Client: What surface of the target does this minibinder cover?

Consultant: The target is a serine protease from unclassified Eggerthella, possibly just one domain of it. The binder covers a largely hydrophobic helical stretch, the polar loops beside it and some neighboring strand residues. Every structure and binding effect we discuss is a computational prediction, not a measurement.

Client: The target sequence is MYQPSRHLSTFFIAGFQHYDGALVINQMSIGDSIELCPEPGNPYDPESIALYFNGVMIGYIPADQNSLASTLFHFGHRNILEYRILQVDKEAAPWKQVRVGLYVTDIRPR

The 68-residue starting binder is HEEEEEEEEGEGERERRAREYRRLIKRIMRQIERAYKNGRMSPDQYEIALQIAEYLERIFEEEIEREQ

Predicted complex (target, then binder):
């Protein structure tokens, strides 16, 4: 199921107000997964990772927290990380409307 | 001495990758330390981050062992 193993960190989606999150925020529920898309060609930060919900670009992992996910992605271990919605507040300021939890799945061998 | 070059080249590649992997782990840890210092990460989350760094070290060792 989508039971996270261990909660590693929490963040507000960076740049949420600048992308299309408003189109899908009403579809978001606590516990919903968020899709990651690395952008190694990003001229400002090659470790940047774009976030998608239901195929819609909704922002980025904050740049001061993206190296772990970027490294795991680079070495093909992306699937040990899960990003799930922890808070949706449609009445908050746009940069505080969606809070995401990063979870580490079971990393034991086998 | 060309025989030693072949062996040293193989070990040099392994050492180069190991240094590269250590630099990646240090970059990750700097971000984690900064987040912890700034109050954005709890002590429990910090411990989990250390476990992930150990996991990455195992991955990197396996990558290096495949070289040869």
């Amino acid at each position: 199921m989508y039971q996270p193993s261990r909660h590693l960190s929490t963040f507000f989606i960076a740049g949420f107000q600048h992308y299309d999150g408003a189109l899908v925020i009403n579809q978001m529920s606590i516990g919903d997964s968020i899709e990651l898309c690395p952008e190694p060609g990003n001229p400002y930060d090659p470790e940047s990772i774009a976030l998608y919900f239901n195929g819609v670009m909704i922002g980025y992992i904050p740049a001061d927290q993206n190296s772990l996910a970027s490294t795991l992605f680079h070495f093909g271990h992306r699937n040990i990380l899960e990003y799930r919605i922890l808070q949706v507040d449609k009445e908050a300021a746009p940069w505080k409307q969606v809070r995401v939890g990063l979870y580490v799945t079971d990393i034991r061998p086998r | 001495h060309e025989e030693e070059e072949e062996e040293e080249e193989g070990e040099g590649e392994r050492e180069r990758r190991a240094r590269e992997y250590r630099r990646l782990i240090k970059r990750i840890m700097r971000q984690i330390e900064r987040a912890y210092k700034n109050g954005r990460m709890s002590p429990d989350q910090y411990e989990i981050a250390l476990q992930i760094a150990e996991y990455l070290e195992r991955i990197f060792e396996e990558e290096i062992e495949r070289e040869q």

What about Ile28Ser/Gln31Gly/Ile59Gln? In binder helix 2, Ile28 rests on target Ser67, Leu68 and Thr71, while Gln31 hydrogen-bonds to target Ala63 and Ser67. In helix 3, Ile59 meets target His77.

Consultant: Computed binding goes down, and the binder cannot be placed reliably. Lost bulk and lost hydrogen bonds could both contribute.

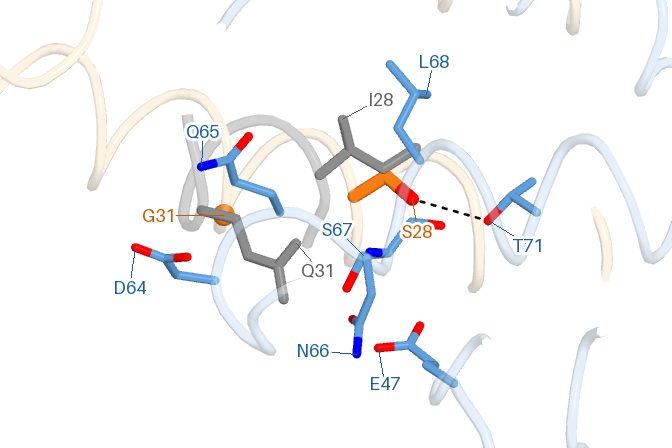
Gln31Gly and Ile28Ser near target Asp64, Ser67, Leu68 and Thr71, with old side chains gray, new ones orange and target residues blue. Here and below, any dashes link polar atoms that lie close in one sampled model; the text goes by what most predictions agree on, which may be fewer bonds.

Client: And Gln31Asn alone? The glutamine bonds to the target backbone at Ala63 and Ser67, and to Ser67's side chain.

Consultant: That is a predicted loss, with an uncertain pose. Asparagine keeps the amide but is one carbon shorter, so it probably cannot reach the same partners.

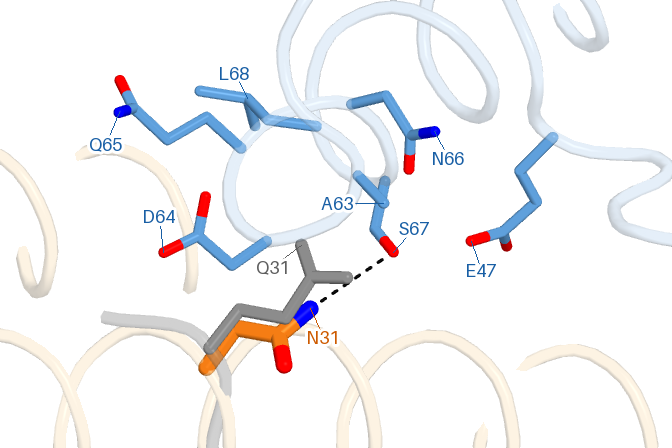
Gln31Asn beside target Ala63, Asp64, Gln65 and Ser67.

Client: What about Gln31Asn/Tyr55Leu/Phe60Val? Binder Tyr55 hydrogen-bonds to target His77 and touches Leu72, Ile80 and Ile107; binder Phe60 meets target Phe75.

Consultant: Predicted binding is reduced, with no dependable placement. Gln31Asn does that by itself, so we learn little about the other changes.

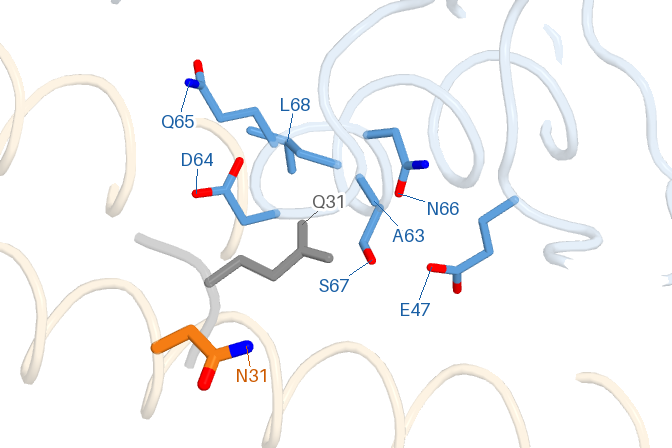
Gln31Asn with target Ala63 through Leu68.

Client: Consider Tyr21Leu/Ile28Met/Gln31His. Tyr21, in helix 2, leans on target Phe75, and Ile28 and Gln31 flank target Ser67.

Consultant: This variant is expected to be a weaker binder, and its position is unresolved. A rigid histidine ring may mimic glutamine poorly, though any of the changes could be responsible.

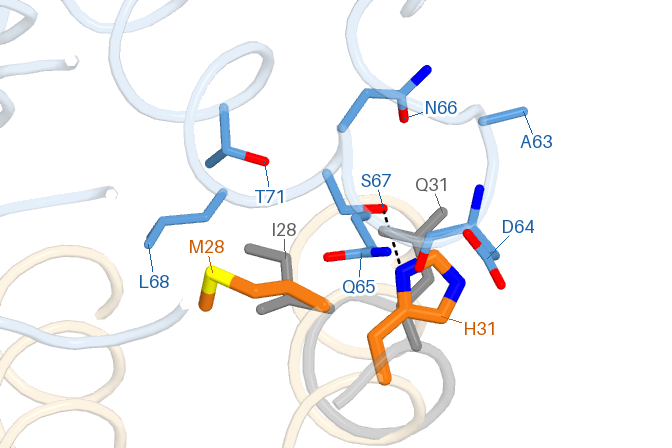
Gln31His and Ile28Met near target Ala63, Ser67, Leu68 and Thr71.

Client: What about His1Ser/Glu6Leu, at the binder's N-terminus and in helix 1? Neither old residue keeps contact with the target.

Consultant: Computed binding goes up, and this becomes the working design. The new residues also stay clear of the target. Binder Gln45 gains a hydrogen bond to target His7, but the contacts don't explain how these changes cause that.

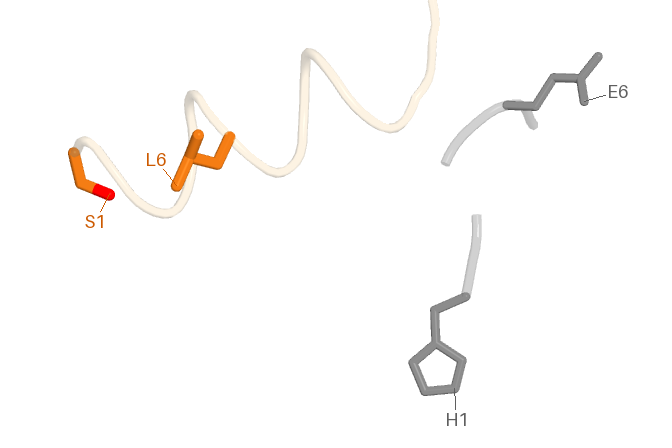
His1Ser and Glu6Leu, with the old binder laid onto the new pose and no target residue close enough to draw.

Client: And Glu63Met? That glutamate, in binder helix 3, only grazes target Phe75.

Consultant: It gives a predicted gain and is carried forward. Methionine settles against Phe75, as does binder Leu24, although binder Ile59 loses touch with it. A flexible nonpolar side chain plausibly suits the aromatic ring better than a carboxylate.

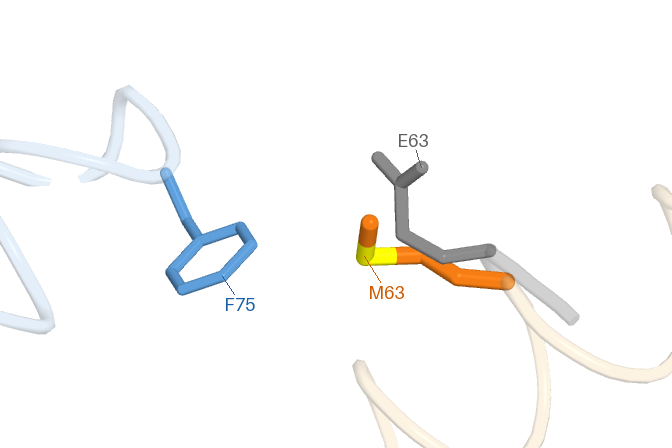
Glu63Met beside target Phe75.

Client: How about Tyr21Ile/Gln31Leu/Arg40Thr? Tyr21 touches target Phe75, Gln31 now also bonds to target Asn66's backbone, and binder loop residue Arg40 forms a salt bridge with target Asp64.

Consultant: The predicted loss is large, and no reliable pose emerges. Leucine's side chain cannot hydrogen-bond and threonine cannot form a salt bridge, so the grip on that polar loop probably suffers.

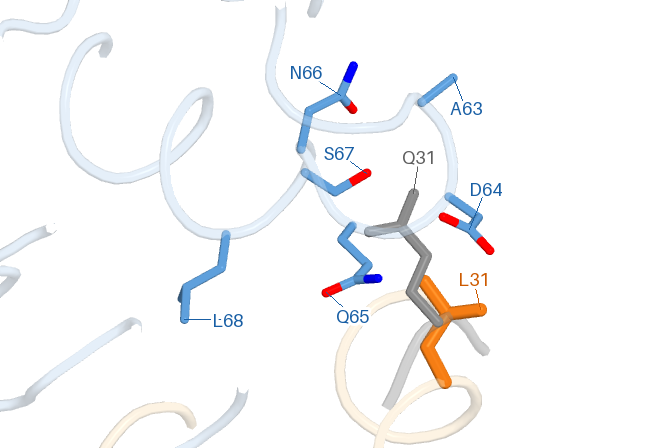
Gln31Leu facing target Ala63, Asp64, Asn66 and Ser67.

Client: What of Tyr55Gly/Phe60Met/Met63Lys? Tyr55 contacts target His77, Ile80 and Ile107, and the other two touch target Phe75.

Consultant: Predicted binding is reduced. Met60 and Lys63 still reach Phe75, but Gly55 makes no lasting contact. Binder Leu24 leaves Phe75, and binder Gln51 loses its bond to target Arg6. Glycine may loosen helix 3, and lysine brings charge back beside the ring.

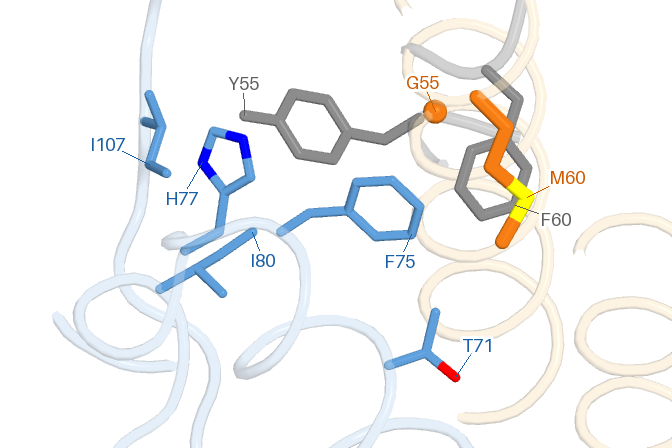
Tyr55Gly and Phe60Met near target Phe75, His77, Ile80 and Ile107.

Client: And Ala18Phe/Ile28Ser/Phe60Leu? Binder Ala18 is off the interface, Ile28 covers target Ser67, Leu68 and Thr71, and Phe60 meets target Phe75.

Consultant: Computed binding falls. Phe18 stays off the target, Leu60 keeps the Phe75 contact, and Ser28 hydrogen-bonds to Thr71 and the backbone of Ser67 and Leu68. Those bonds may not repay the nonpolar bulk removed at 28 and 60.

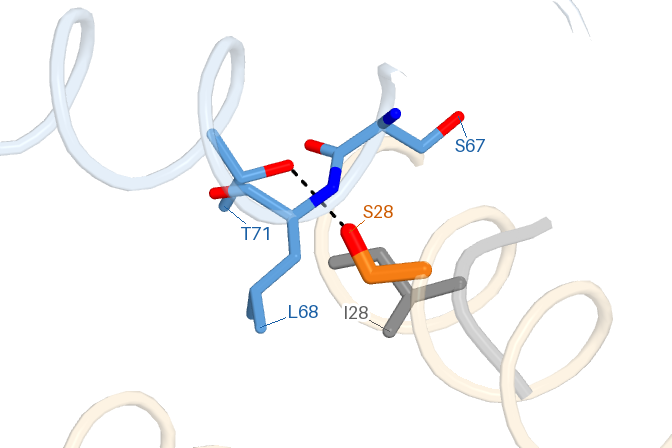
Ile28Ser against target Ser67, Leu68 and Thr71.

Client: What about Gly10Thr/Tyr55Ala/Ile59Glu? Gly10 is in a binder loop clear of the target, Tyr55 bonds to target His77, and Ile59 rests against that histidine.

Consultant: This is expected to be a stronger binder and becomes the working design. Thr10 has no steady contact, Ala55 touches target Ile107, and Glu59 now hydrogen-bonds to His77. The glutamate seems to inherit tyrosine's polar role, while alanine suits a helix better than glycine does. The individual contributions aren't separable.

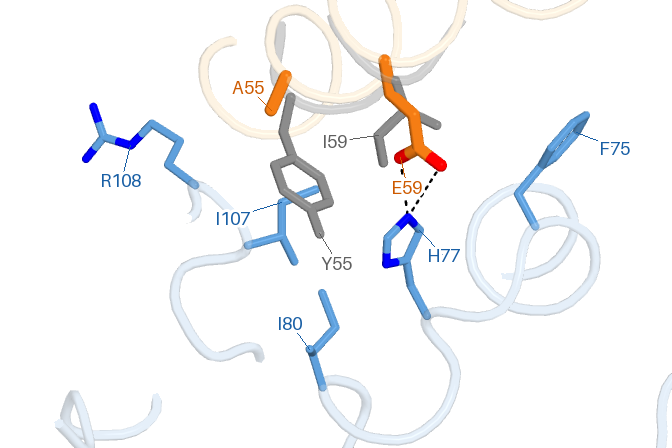
Tyr55Ala and Ile59Glu near target Phe75, His77, Ile80 and Ile107.

Client: Take Arg27Ala/Glu59Gln. Arg27, in helix 2, touches target Ser67 and forms a salt bridge with target Glu47; Glu59 bonds to target His77.

Consultant: Computed binding drops sharply, and the placement becomes doubtful. Alanine offers Glu47 no polar partner, and neutral glutamine may hold His77 less well.

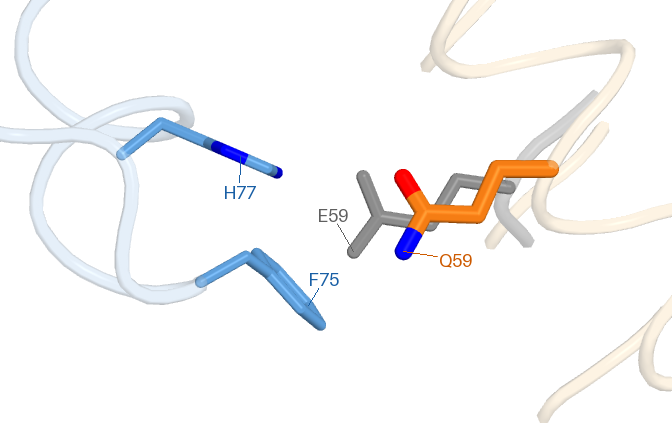
Glu59Gln near target Phe75 and His77, with the variant laid onto the earlier design's pose.

Client: And Gln31Asn/Ala49Ser? Gln31 holds the target backbone around Ser67, while Ala49, in helix 3, just brushes target Leu8.

Consultant: Predicted binding is greatly reduced, with no trustworthy pose. That fits the earlier result for asparagine at 31; serine's share is unknown.

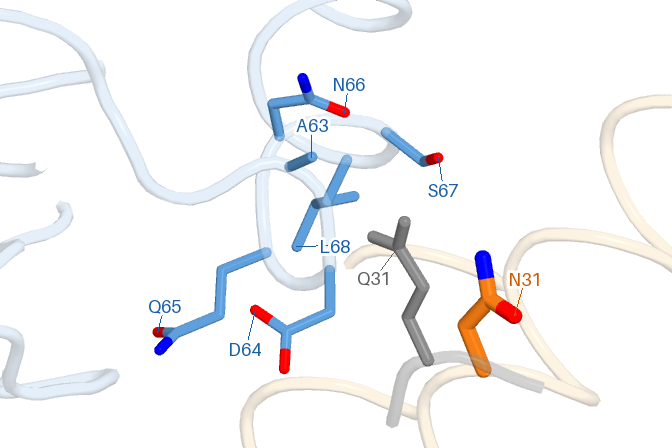
Gln31Asn near target Ala63, Asn66 and Ser67.

Client: What about Ile28Leu/Glu59Asn? Ile28 spans target Ser67, Leu68 and Thr71, and Glu59 pairs with target His77.

Consultant: The variant is expected to be a much weaker binder. Leu28 keeps Ser67 and Leu68 but misses Thr71, and Asn59 hardly reaches His77. Helix 3 also loses contacts with target Leu72, Phe75 and Ile107. Branching at 28 and reach at 59 may both matter.

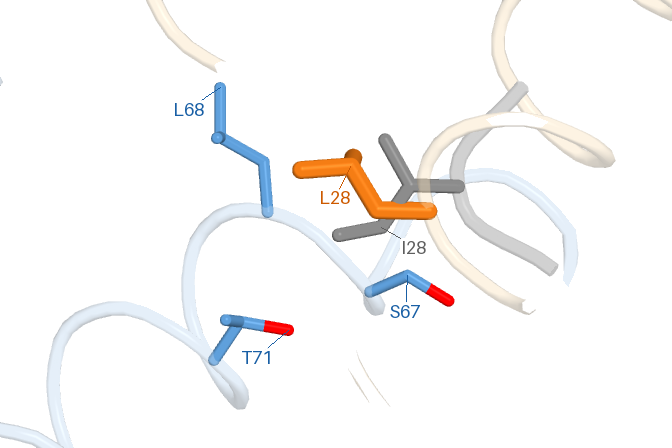
Ile28Leu beside target Ser67, Leu68 and Thr71.

Client: How about Leu24Phe/Arg34Trp? Binder Leu24 lies against target Phe75, and binder Arg34 has no regular partner on the target.

Consultant: There is a large predicted loss, and the binder finds no convincing position. A ring at 24 might crowd the interface, but tryptophan's effect can't be excluded.

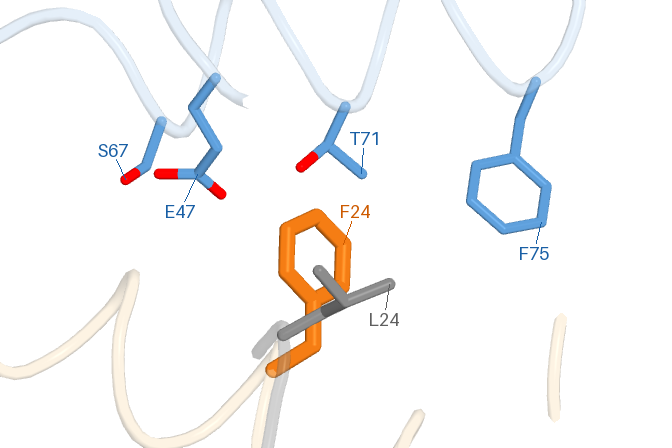
Leu24Phe near target Glu47, Ser67, Thr71 and Phe75, with the variant laid onto the earlier design's pose.

Client: And Gln45Asn? The glutamine, in helix 3, rests on target Leu8.

Consultant: Computed binding goes down steeply from this change alone, leaving the pose uncertain. Glutamine's extra length probably helps it reach the target strand, and asparagine is also less favorable in a helix.

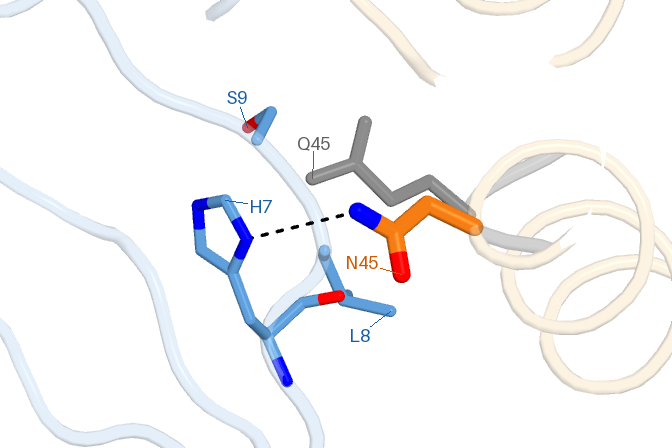
Gln45Asn beside target His7, Leu8 and Ser9.

Client: Consider Arg27Asn/Ile28Asn/Met63Ile. The old residues contact target Glu47, the Ser67 to Thr71 patch and Phe75, respectively.

Consultant: Predicted binding is much reduced. Asn27 hydrogen-bonds to Glu47, and Asn28 makes a backbone hydrogen bond with Ser67 but misses Thr71. Ile63 loses Phe75, and binder Gln31 loses a bond to Ser67. A poor fit at 28 may disturb that nearby glutamine.

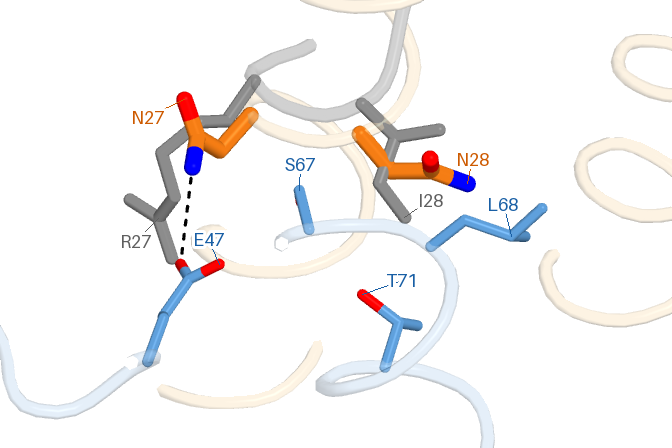
Ile28Asn and Arg27Asn near target Glu47, Ser67, Leu68 and Thr71.

Client: What of Ile28Ser/Gln45Tyr/Phe60Trp? Ile28 sits over target Ser67, Leu68 and Thr71, Gln45 on target Leu8, and Phe60 on target Phe75.

Consultant: That brings a large predicted loss and no settled pose. Shrinking one contact residue while enlarging two others may spoil the fit between the surfaces.

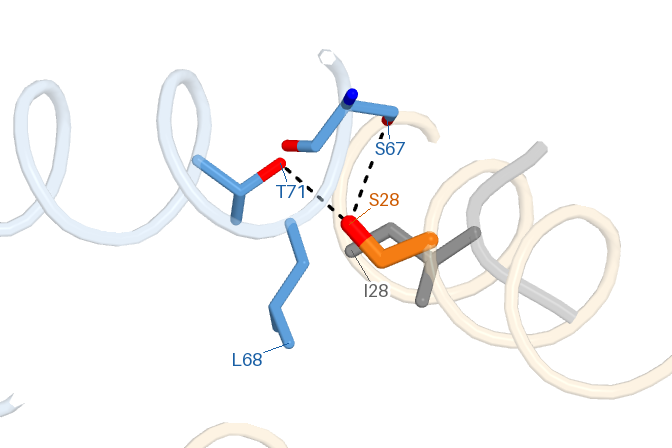
Ile28Ser with target Ser67, Leu68 and Thr71.

Client: And Arg27His/Ala49Lys/Glu59Asp? Arg27 pairs with target Glu47, Ala49 skims target Leu8, and Glu59 bonds to target His77.

Consultant: Expect a far weaker binder, with an unreliable placement. Aspartate keeps the charge but may fall short of His77, and lysine may crowd Leu8. Neither idea is tested separately from the histidine.

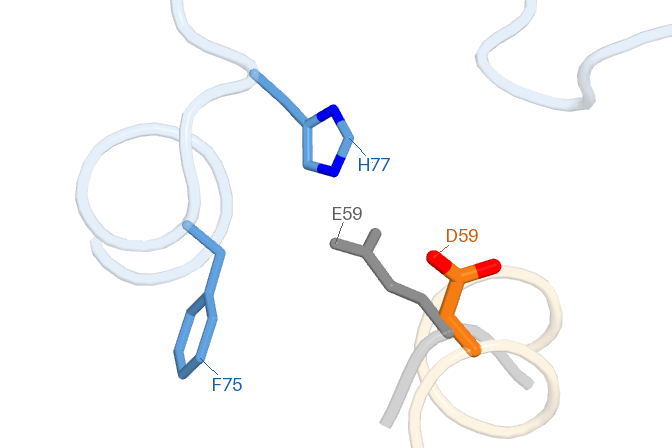
Glu59Asp near target Phe75 and His77, with the variant laid onto the earlier design's pose.

Client: What about Glu20Leu/Arg27Asn/Ile28Thr? Binder Glu20 makes no steady contact, Arg27 has its salt bridge to target Glu47, and Ile28 covers target Ser67, Leu68 and Thr71.

Consultant: Predicted binding is improved, making this the working design. Leu20 grazes target His74, and Asn27 hydrogen-bonds to Glu47. Thr28 still touches Ser67 and Leu68 while bonding to Ser67's backbone and to Thr71. Binder Tyr21 gains a bond to His74's backbone, though binder Ala55 loses target Ile107.

Threonine combines isoleucine's branching with serine's hydroxyl, which plausibly suits this partly polar patch. Arg27Asn also appeared in a predicted loss, so its value is unclear, and no single change can take the credit.

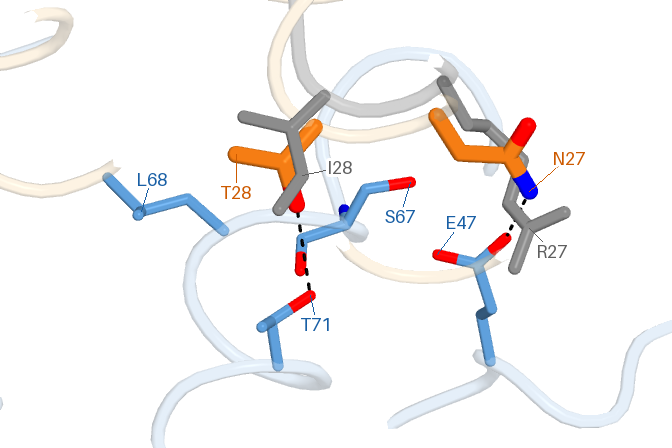
Ile28Thr and Arg27Asn near target Glu47, Ser67, Leu68 and Thr71.

Client: Which design comes out best overall?

Consultant: That one, with a confidently modelled interface and a large predicted gain over the start. It carries His1Ser/Glu6Leu/Gly10Thr/Glu20Leu/Arg27Asn/Ile28Thr/Tyr55Ala/Ile59Glu/Glu63Met.

Its sequence is SEEEELEEETEGERERRARLYRRLIKNTMRQIERAYKNGRMSPDQYEIALQIAEALEREFEEMIEREQ

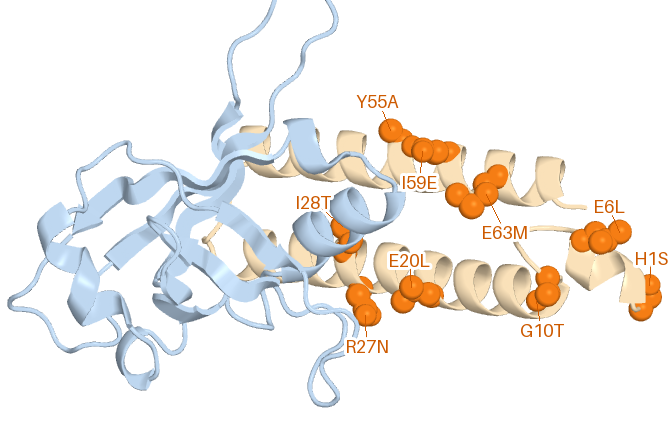
The whole final complex, with the target pale blue, the binder pale orange and side chains that differ from the start as orange spheres.

Client: So what does this target want from a binder?

Consultant: The predictions favor glutamine at binder position 31, bonding to the target backbone at Ala63, Asn66 and Ser67, and at 45, against target His7 and Leu8. Shortening either to asparagine is enough for a predicted loss.

They also favor hydrophobic cover for target Phe75, supplied by binder Tyr21, Ile25, Leu56 and Phe60. Methionine beats glutamate at binder position 63, although it is not among the final design's main contacts. Binder Leu24 lies against target Thr71 and His74, Ile48 against target Arg6 and Leu8, and Ile52 against target Val104.

With less certainty, since these changes come in groups, they favor threonine at binder position 28 for target Ser67 and Thr71, a hydrogen-bond donor at 27 for target Glu47, and glutamate at 59, alongside alanine at 55, for target His77.

The models argue against replacing either glutamine. They also suggest avoiding shorter or neutral substitutes for binder Glu59, glycine at 55, and larger rings at 24, 45 or 60.